The binder covered a broad surface of ORF133, taking in the positively charged face of a helix near the N-terminus, the exposed edges of beta strands, and a largely hydrophobic patch formed by a loop and a helix near the C-terminus.

Target sequence: MKKHEVKDKRRLVKKNGTKVTVINKNDKRITSPSRICCICGEQLSKINYSNGTVLAKEDHIHIQYGSLVYLDMCKNVSNCYKNLKERGELDE

Starting minibinder: MEEIDEDSEEVKEAFKLLAKRFAKRGSIPIRVRLKNGKIKQVRLTKKKFRKVYRKKYGDDKEYEEYEYLLLKLALSIISEEEFLEQ

A model of the two together, with the target as the first chain:
């Protein structure tokens, strides 16, 4: 692999449109009731069944890669470590 | 609701853990927006990662967003010294 080509790809990766947003608990501006942490599976959104609205269940990080791909993950990563450890899924 | 730098310490630590999960499980869940506007969760496998990487870097196409995630995960393993020696 040529050194110049790899550096060019790194610059392109860093300049592509990635948006990272902190979502605070109880934020009502989110629209997806099915947000889960991609690391540990923690539920990050919920629906208020009395009025059908969606809100953030927990503080989380919402990542949008361009227009098509999304990730959500716990804001407090120690929650991920705890959940994985309890299930025996955490290797050191 | 606040936008943050992807290089923040919170994001970096989360990505380190995500990379460990990818290495151990062979796949990670991602969410993809379909043409009808619905969001679907799919699993990104190591096999698909390599296939997507080759397809997107093979010609003049613009870089795709999940290649960014995949490349960032891959680069988190390679030391800067090893990277420069290639």
């Amino acid at each position: 692999m040529k050194k110049h080509e790899v550096k060019d790809k790194r610059r392109l990766v860093k300049k592509n449109g990635t948006k990272v947003t902190v979502i605070n608990k109880n934020d009502k501006r989110i629209t997806s009731p099915s947000r889960i942490c991609c690391i540990c599976g923690e539920q990050l959104s919920k629906i208020n069944y009395s009025n059908g609205t969606v809100l953030a269940k927990e503080d989380h990080i919402h990542i949008q890669y361009g227009s098509l791909v999304y990730l959500d993950m716990c804001k407090n990563v120690s929650n991920c470590y705890k959940n994985l450890k309890e299930r025996g899924e955490l290797d050191e | 609701m606040e936008e943050i730098d992807e290089d923040s310490e919170e994001v970096k630590e989360a990505f380190k853990l995500l990379a460990k999960r990818f290495a151990k499980r062979g796949s990670i869940p991602i969410r993809v927006r379909l043409k009808n506007g619905k969001i679907k969760q799919v699993r990104l496998t190591k096999k698909k990662f390599r296939k997507v990487y080759r397809k997107k870097y093979g010609d003049d196409k613009e870089y795709e967003e999940y290649e960014y995630l995949l490349l960032k995960l891959a680069l988190s393993i390679i030391s800067e010294e090893e990277f420069l020696e290639q």

All structures and binding changes here were computed, and none was observed in an experiment. Each design was made by swapping binder residues in the parent sequence, the best design up to that point, and was compared with it.

With glutamate in place of Ile4 and tyrosine in place of Lys72, the predicted bond with the target was weaker than in the parent sequence. Ile4 had packed against target Val20 and Val22 and made a backbone hydrogen bond to Val20. Glutamate, a poor match for valines, kept none of this. Tyr72 reached target Lys9 and Val13, but the binder shifted and the neighboring Glu2 lost its backbone pairing too.

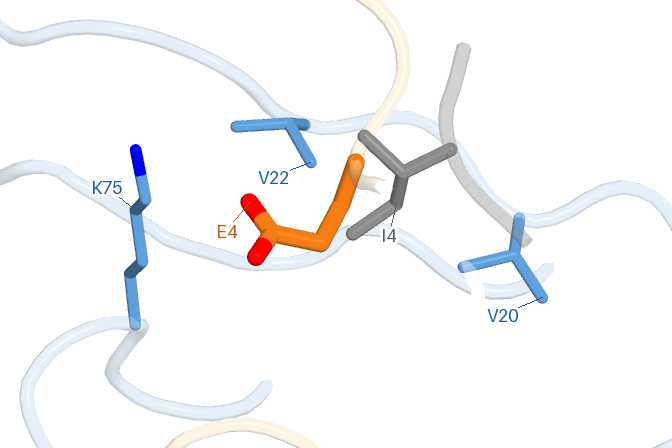
Glutamate in place of Ile4 near target Val20, Val22 and Lys75, with the old side chain gray, the new one orange and target residues blue. These views use one predicted model apiece and draw its polar contacts as dashes; the text goes by what most predictions agree on, which may be fewer bonds.

Given lysine in place of Glu10, asparagine in place of Tyr68 and glutamine in place of Leu75, predicted binding went down. None of the old residues had held a steady contact, and Lys10 only grazed target Asn76 and Val77. The binder moved and its Met1 lost its packing, so the effect may have been indirect.

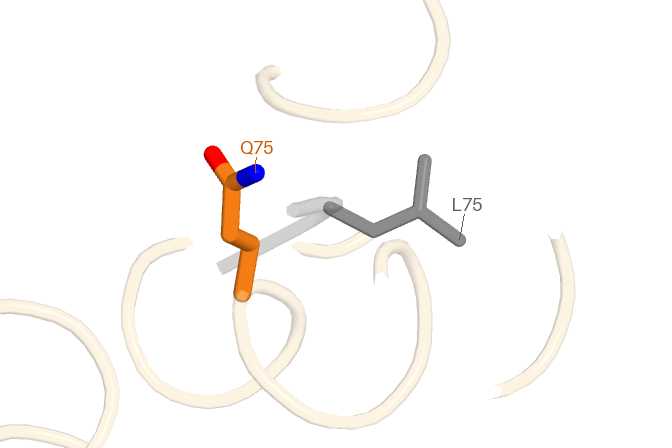
Glutamine in place of Leu75, with the old binder laid onto the new pose and no target residue close enough to draw.

After leucine went in place of Phe15, methionine in place of Arg21 and histidine in place of Lys72, the binder showed a predicted gain in affinity. Met21 gave up arginine's salt bridge to target Glu89 and hydrogen bond to Ile39, but still packed on Leu84 and removed a positive charge near Arg87. Leu15 met target Met73, whereas phenylalanine had met Ile63. His72 packed on target Val13, Ile63 and Tyr65 and hydrogen-bonded to Tyr65, where lysine had held nothing. Any of these could have helped, and the design became the parent sequence.

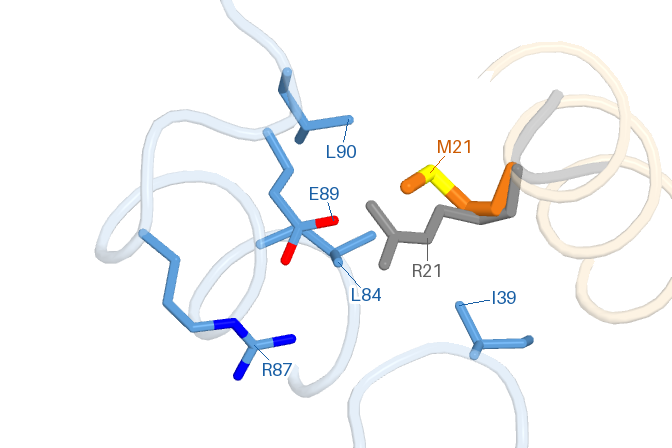
Methionine in place of Arg21, with target Ile39, Leu84, Arg87 and Glu89.

The model estimated that phenylalanine in place of Tyr57, together with glutamate in place of Leu70, boosted binding. Either ring at position 57 packed on target Leu12. Leu70 had made no steady contact, whereas Glu70 lay against target Met1 and formed a salt bridge with Lys9, making charge pairing the likelier explanation. Both swaps were carried forward.

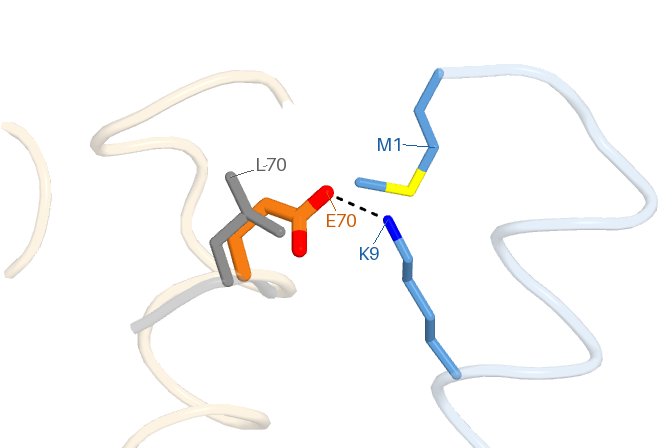
Glutamate in place of Leu70, with target Met1 and Lys9.

In the design with valine in place of both Glu2 and Arg33, the modelled bond was about as strong as before, and the parent sequence stayed. These positions kept their backbone hydrogen bonds to target Val22 and Leu68, respectively, which need no particular side chain. Val33 packed on target Leu68 instead of Tyr70.

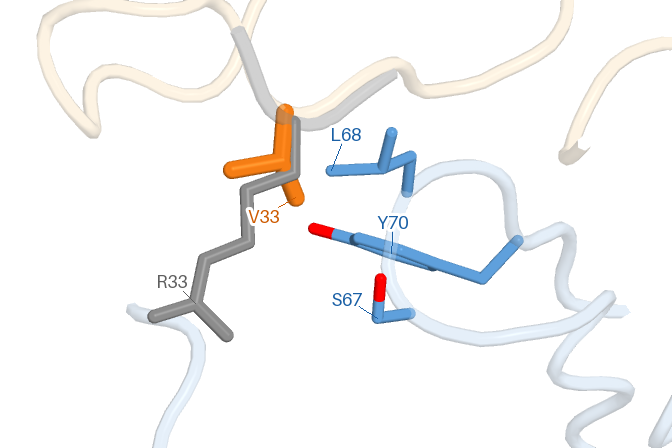
Valine in place of Arg33, with target Ser67, Leu68 and Tyr70.

With isoleucine in place of Pro29, alanine in place of Tyr68 and leucine in place of Glu70, predicted binding fell sharply. Ile29 only brushed target Cys38, on which proline had packed. Ala68 lost the hydrogen bond that tyrosine had by then formed with target Arg10, and Leu70 lost the salt bridge to Lys9. Leaving those basic residues without these polar partners probably contributed.

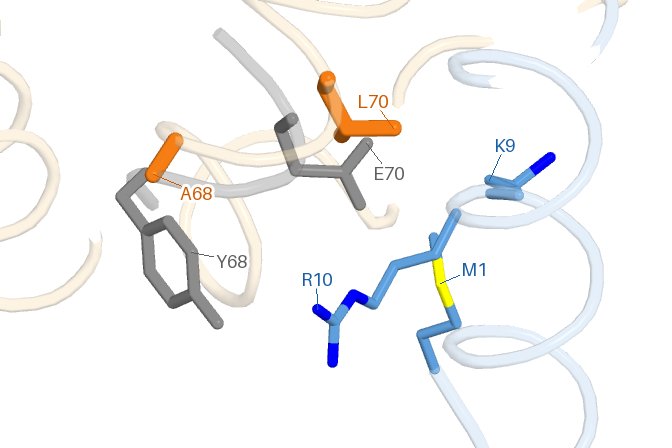
Leucine in place of Glu70 and alanine in place of Tyr68, with target Met1, Lys9 and Arg10.

After valine went in place of Leu17 and arginine in place of Ile30, the binder showed a large loss in predicted affinity. Leu17 had nestled among target Ile39, Val77, Tyr81 and Leu84, and Ile30 against Val69 and Leu71. The model could not place this design reliably, so its contacts were unknown. Shortening one hydrophobic anchor and charging another could each have been costly.

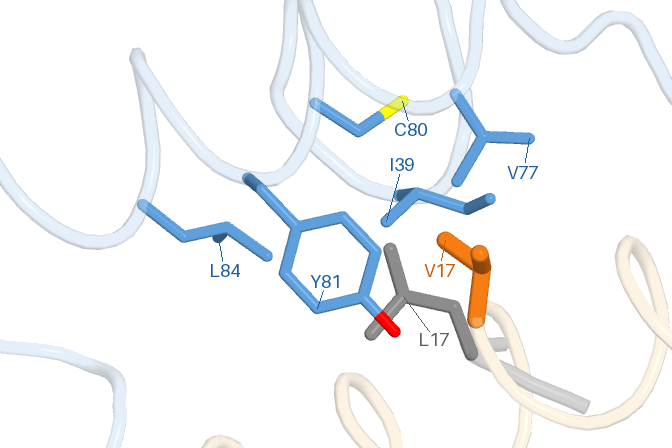
Valine in place of Leu17, laid onto the earlier pose beside target Ile39, Val77, Tyr81 and Leu84.

The model estimated that aspartate in place of Glu64, with glutamate in place of Tyr68, strengthened binding. Asp64 dropped a hydrogen bond to the backbone of target Met1. Glu68 replaced tyrosine's hydrogen bond to target Arg10 with a salt bridge, and binder Glu6 took over another bridge to that arginine from Asp7. Extra negative charge plausibly suited this basic helix. The design became the parent sequence.

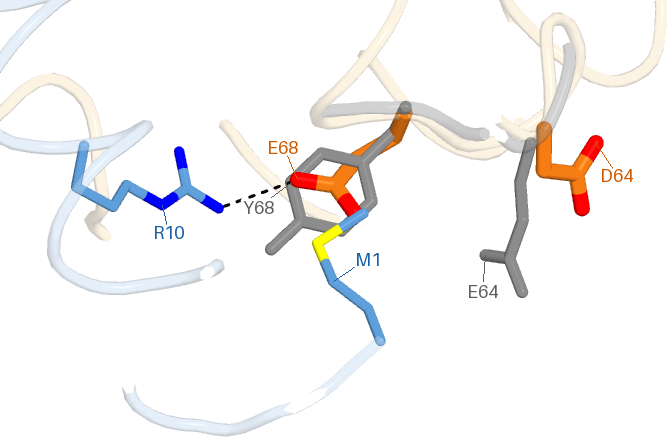
Glutamate in place of Tyr68 and aspartate in place of Glu64, with target Met1 and Arg10.

With asparagine in place of Gln41, glutamate in place of Leu69 and arginine in place of His72, the computed bond was weaker. Position 41 was marginal either way. Glu69 gained a salt bridge to target Arg10 but gave up leucine's packing on Val6, Lys9 and Arg10. Arg72 lost histidine's hold on target Val13 and Tyr65 and brought a like charge near Arg10. The added salt bridge apparently did not cover these losses.

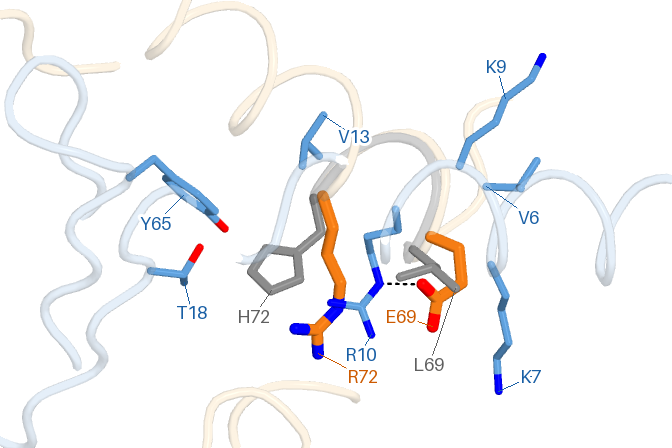
Glutamate in place of Leu69 and arginine in place of His72, with target Val6, Lys9, Arg10, Val13 and Tyr65.

Given serine in place of Glu2, phenylalanine in place of Leu17 and glutamate in place of Lys24, predicted binding declined. Ser2 lost the backbone pairing with target Val22, and binder Met1 came loose. Phe17 stayed in the hydrophobic patch but traded target Leu84 for Cys80. Glu24 lost lysine's contacts with target Glu89 and Asp91, as expected of an acid facing acids.

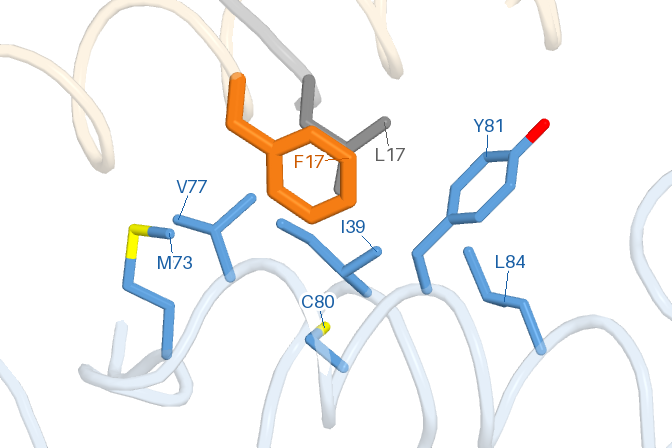
Phenylalanine in place of Leu17, with target Ile39, Val77, Cys80, Tyr81 and Leu84.

After isoleucine went in place of Met21, leucine in place of Val32 and tryptophan in place of Lys56, the binder showed a steep loss in predicted affinity. Ile21 still packed on target Leu84, Leu32 added Val69 to its contact with Leu68, and position 56 remained peripheral. Binder Glu10, Leu15 and Arg25 each lost a contact, but the swapped residues' own contacts did not explain so large a drop.

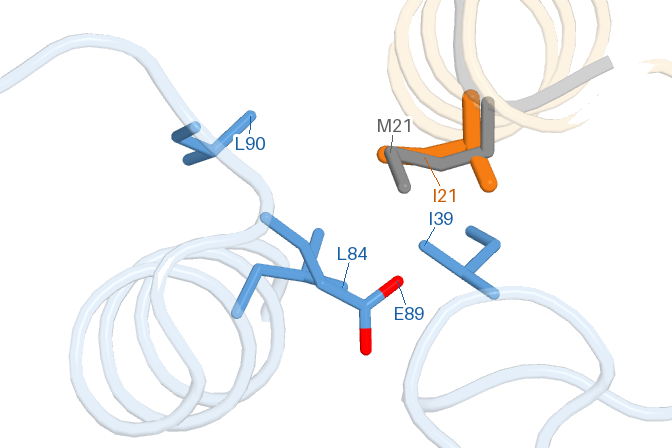
Isoleucine in place of Met21, with target Ile39, Leu84, Glu89 and Leu90.

The model estimated that glutamate in place of both Leu17 and Arg31, with alanine in place of Glu68, greatly diminished binding. Glu17 hydrogen-bonded to target Tyr81 but put a charge in the hydrophobic patch and lost Ile39 and Leu84. Glu31 kept the backbone pairing with target Tyr70, yet lost arginine's hydrogen bonds to Ser32 and Ser34 and sat near the acidic Asp72. Ala68 gave up the salt bridge to target Arg10. Each swap was a plausible cause.

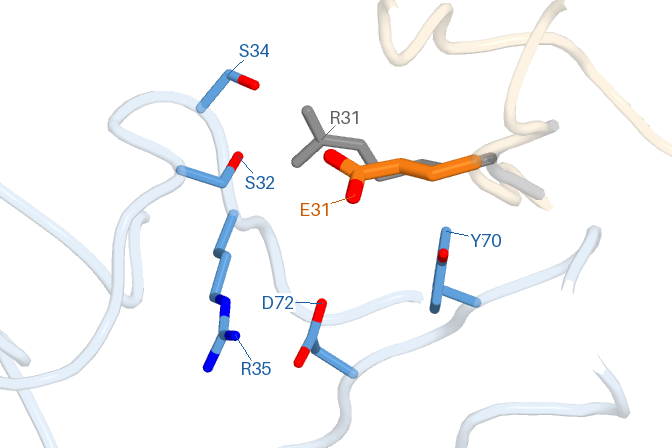
Glutamate in place of Arg31, with target Ser32, Ser34, Tyr70 and Asp72.

In the design with alanine in place of Glu10 and tyrosine in place of Glu67, the predicted bond was weaker. Glu10 had by then been packing on target Ile61 and forming a salt bridge with Lys75, whereas alanine only grazed Ile61. Position 67 had little contact before or after, which pointed to the lost bridge as the likelier cause.

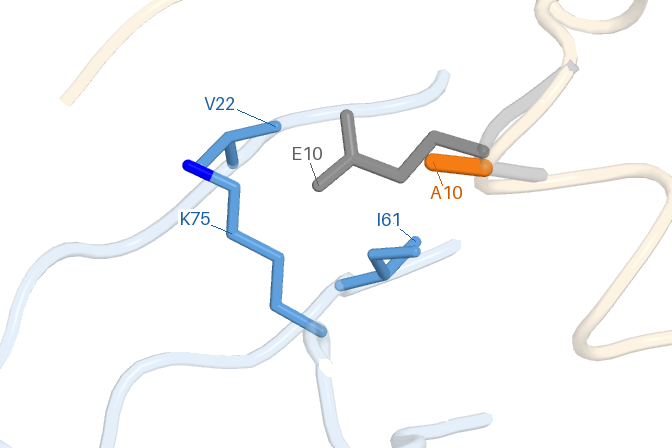
Alanine in place of Glu10, with target Val22, Ile61 and Lys75.

With glycine in place of Glu3, methionine in place of Leu15 and lysine in place of Met21, computed binding went down. Gly3 lost the packing on target Lys19, while Met15 added Leu71 to its contact with Met73. Lys21 hydrogen-bonded to the backbone of target Cys38 and Ile39 but left Leu84. Like the original arginine, it put a positive charge near target Arg87, a possible penalty.

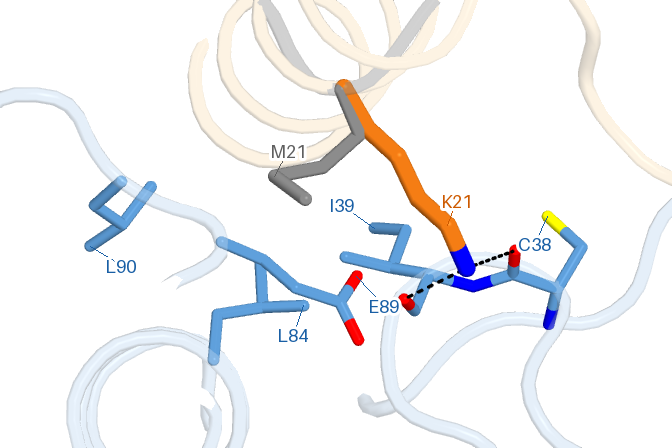
Lysine in place of Met21, with target Cys38, Ile39, Leu84 and Glu89.

After methionine went in place of Glu3, tryptophan in place of Leu17 and leucine in place of Arg25, the binder showed a loss in predicted affinity. Met3 left target Lys19. Trp17 packed on target Val77, Cys80 and Tyr81 but missed Ile39 and Leu84, suggesting that bulk was no substitute for shape. Leu25 could make neither arginine's salt bridge to target Glu89 nor its hydrogen bond to the Ile39 backbone.

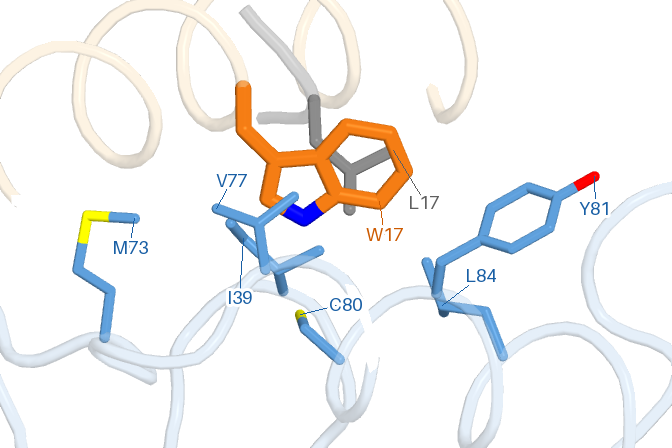
Tryptophan in place of Leu17, with target Ile39, Val77, Cys80, Tyr81 and Leu84.

The model estimated that histidine in place of Glu13, glycine in place of Leu17 and asparagine in place of Glu68 cut binding severely. His13 packed on target Val77, which glutamate had only skimmed. Gly17 left the hydrophobic patch nearly empty and may have loosened the binder's helix, while Asn68 lost the salt bridge to target Arg10.

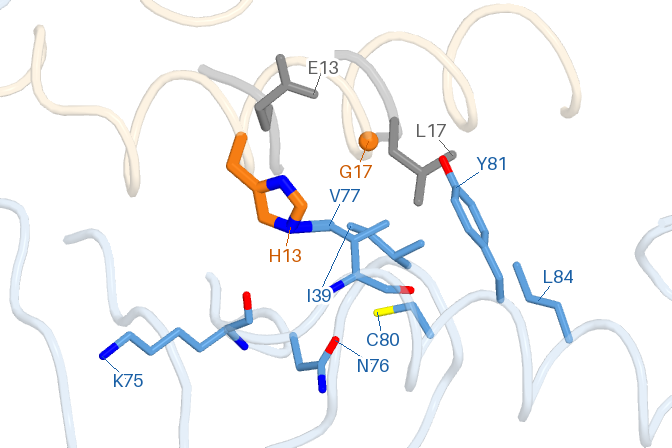
Glycine in place of Leu17 and histidine in place of Glu13, with target Ile39, Val77, Tyr81 and Leu84.

The best design overall carried Leu15, Met21, Phe57, Asp64, Glu68, Glu70 and His72. It was predicted to bind far better than the starting design, with a confidently modelled interface.

Final sequence: MEEIDEDSEEVKEALKLLAKMFAKRGSIPIRVRLKNGKIKQVRLTKKKFRKVYRKKFGDDKEYDEYEELELHLALSIISEEEFLEQ

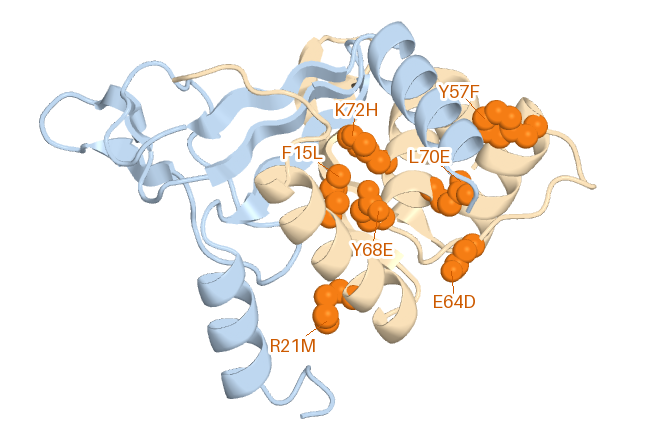
The final complex, with the target pale blue, the binder pale orange and side chains that differ from the start as orange spheres.

Because swaps always came in groups, preferences at single positions remained inferences. The predictions favored a hydrophobic core contact, with binder Leu17 among target Ile39, Val77, Tyr81 and Leu84, Met21 beside it, and Ile30 against target Val69 and Leu71. They also favored backbone pairing of binder positions 2 and 4 with target Val22 and Val20, and of positions 31 and 33 with Tyr70 and Leu68.

Around these contacts, the predictions favored complementary charge: binder glutamates at 10, 68 and 70 for target Lys75, Arg10 and Lys9, and binder Lys24 and Arg25 for target Asp91 and Glu89. Binder Arg31 supplied hydrogen bonds to target Ser32 and Ser34, while Leu69 and His72 packed against the basic helix, the histidine also bonding to target Tyr65. They argued against smaller, aromatic or charged replacements for Leu17, charges at hydrophobic positions 4, 30 and 69, acids at 24 and 31, and positive side chains near target Arg10 or Arg87.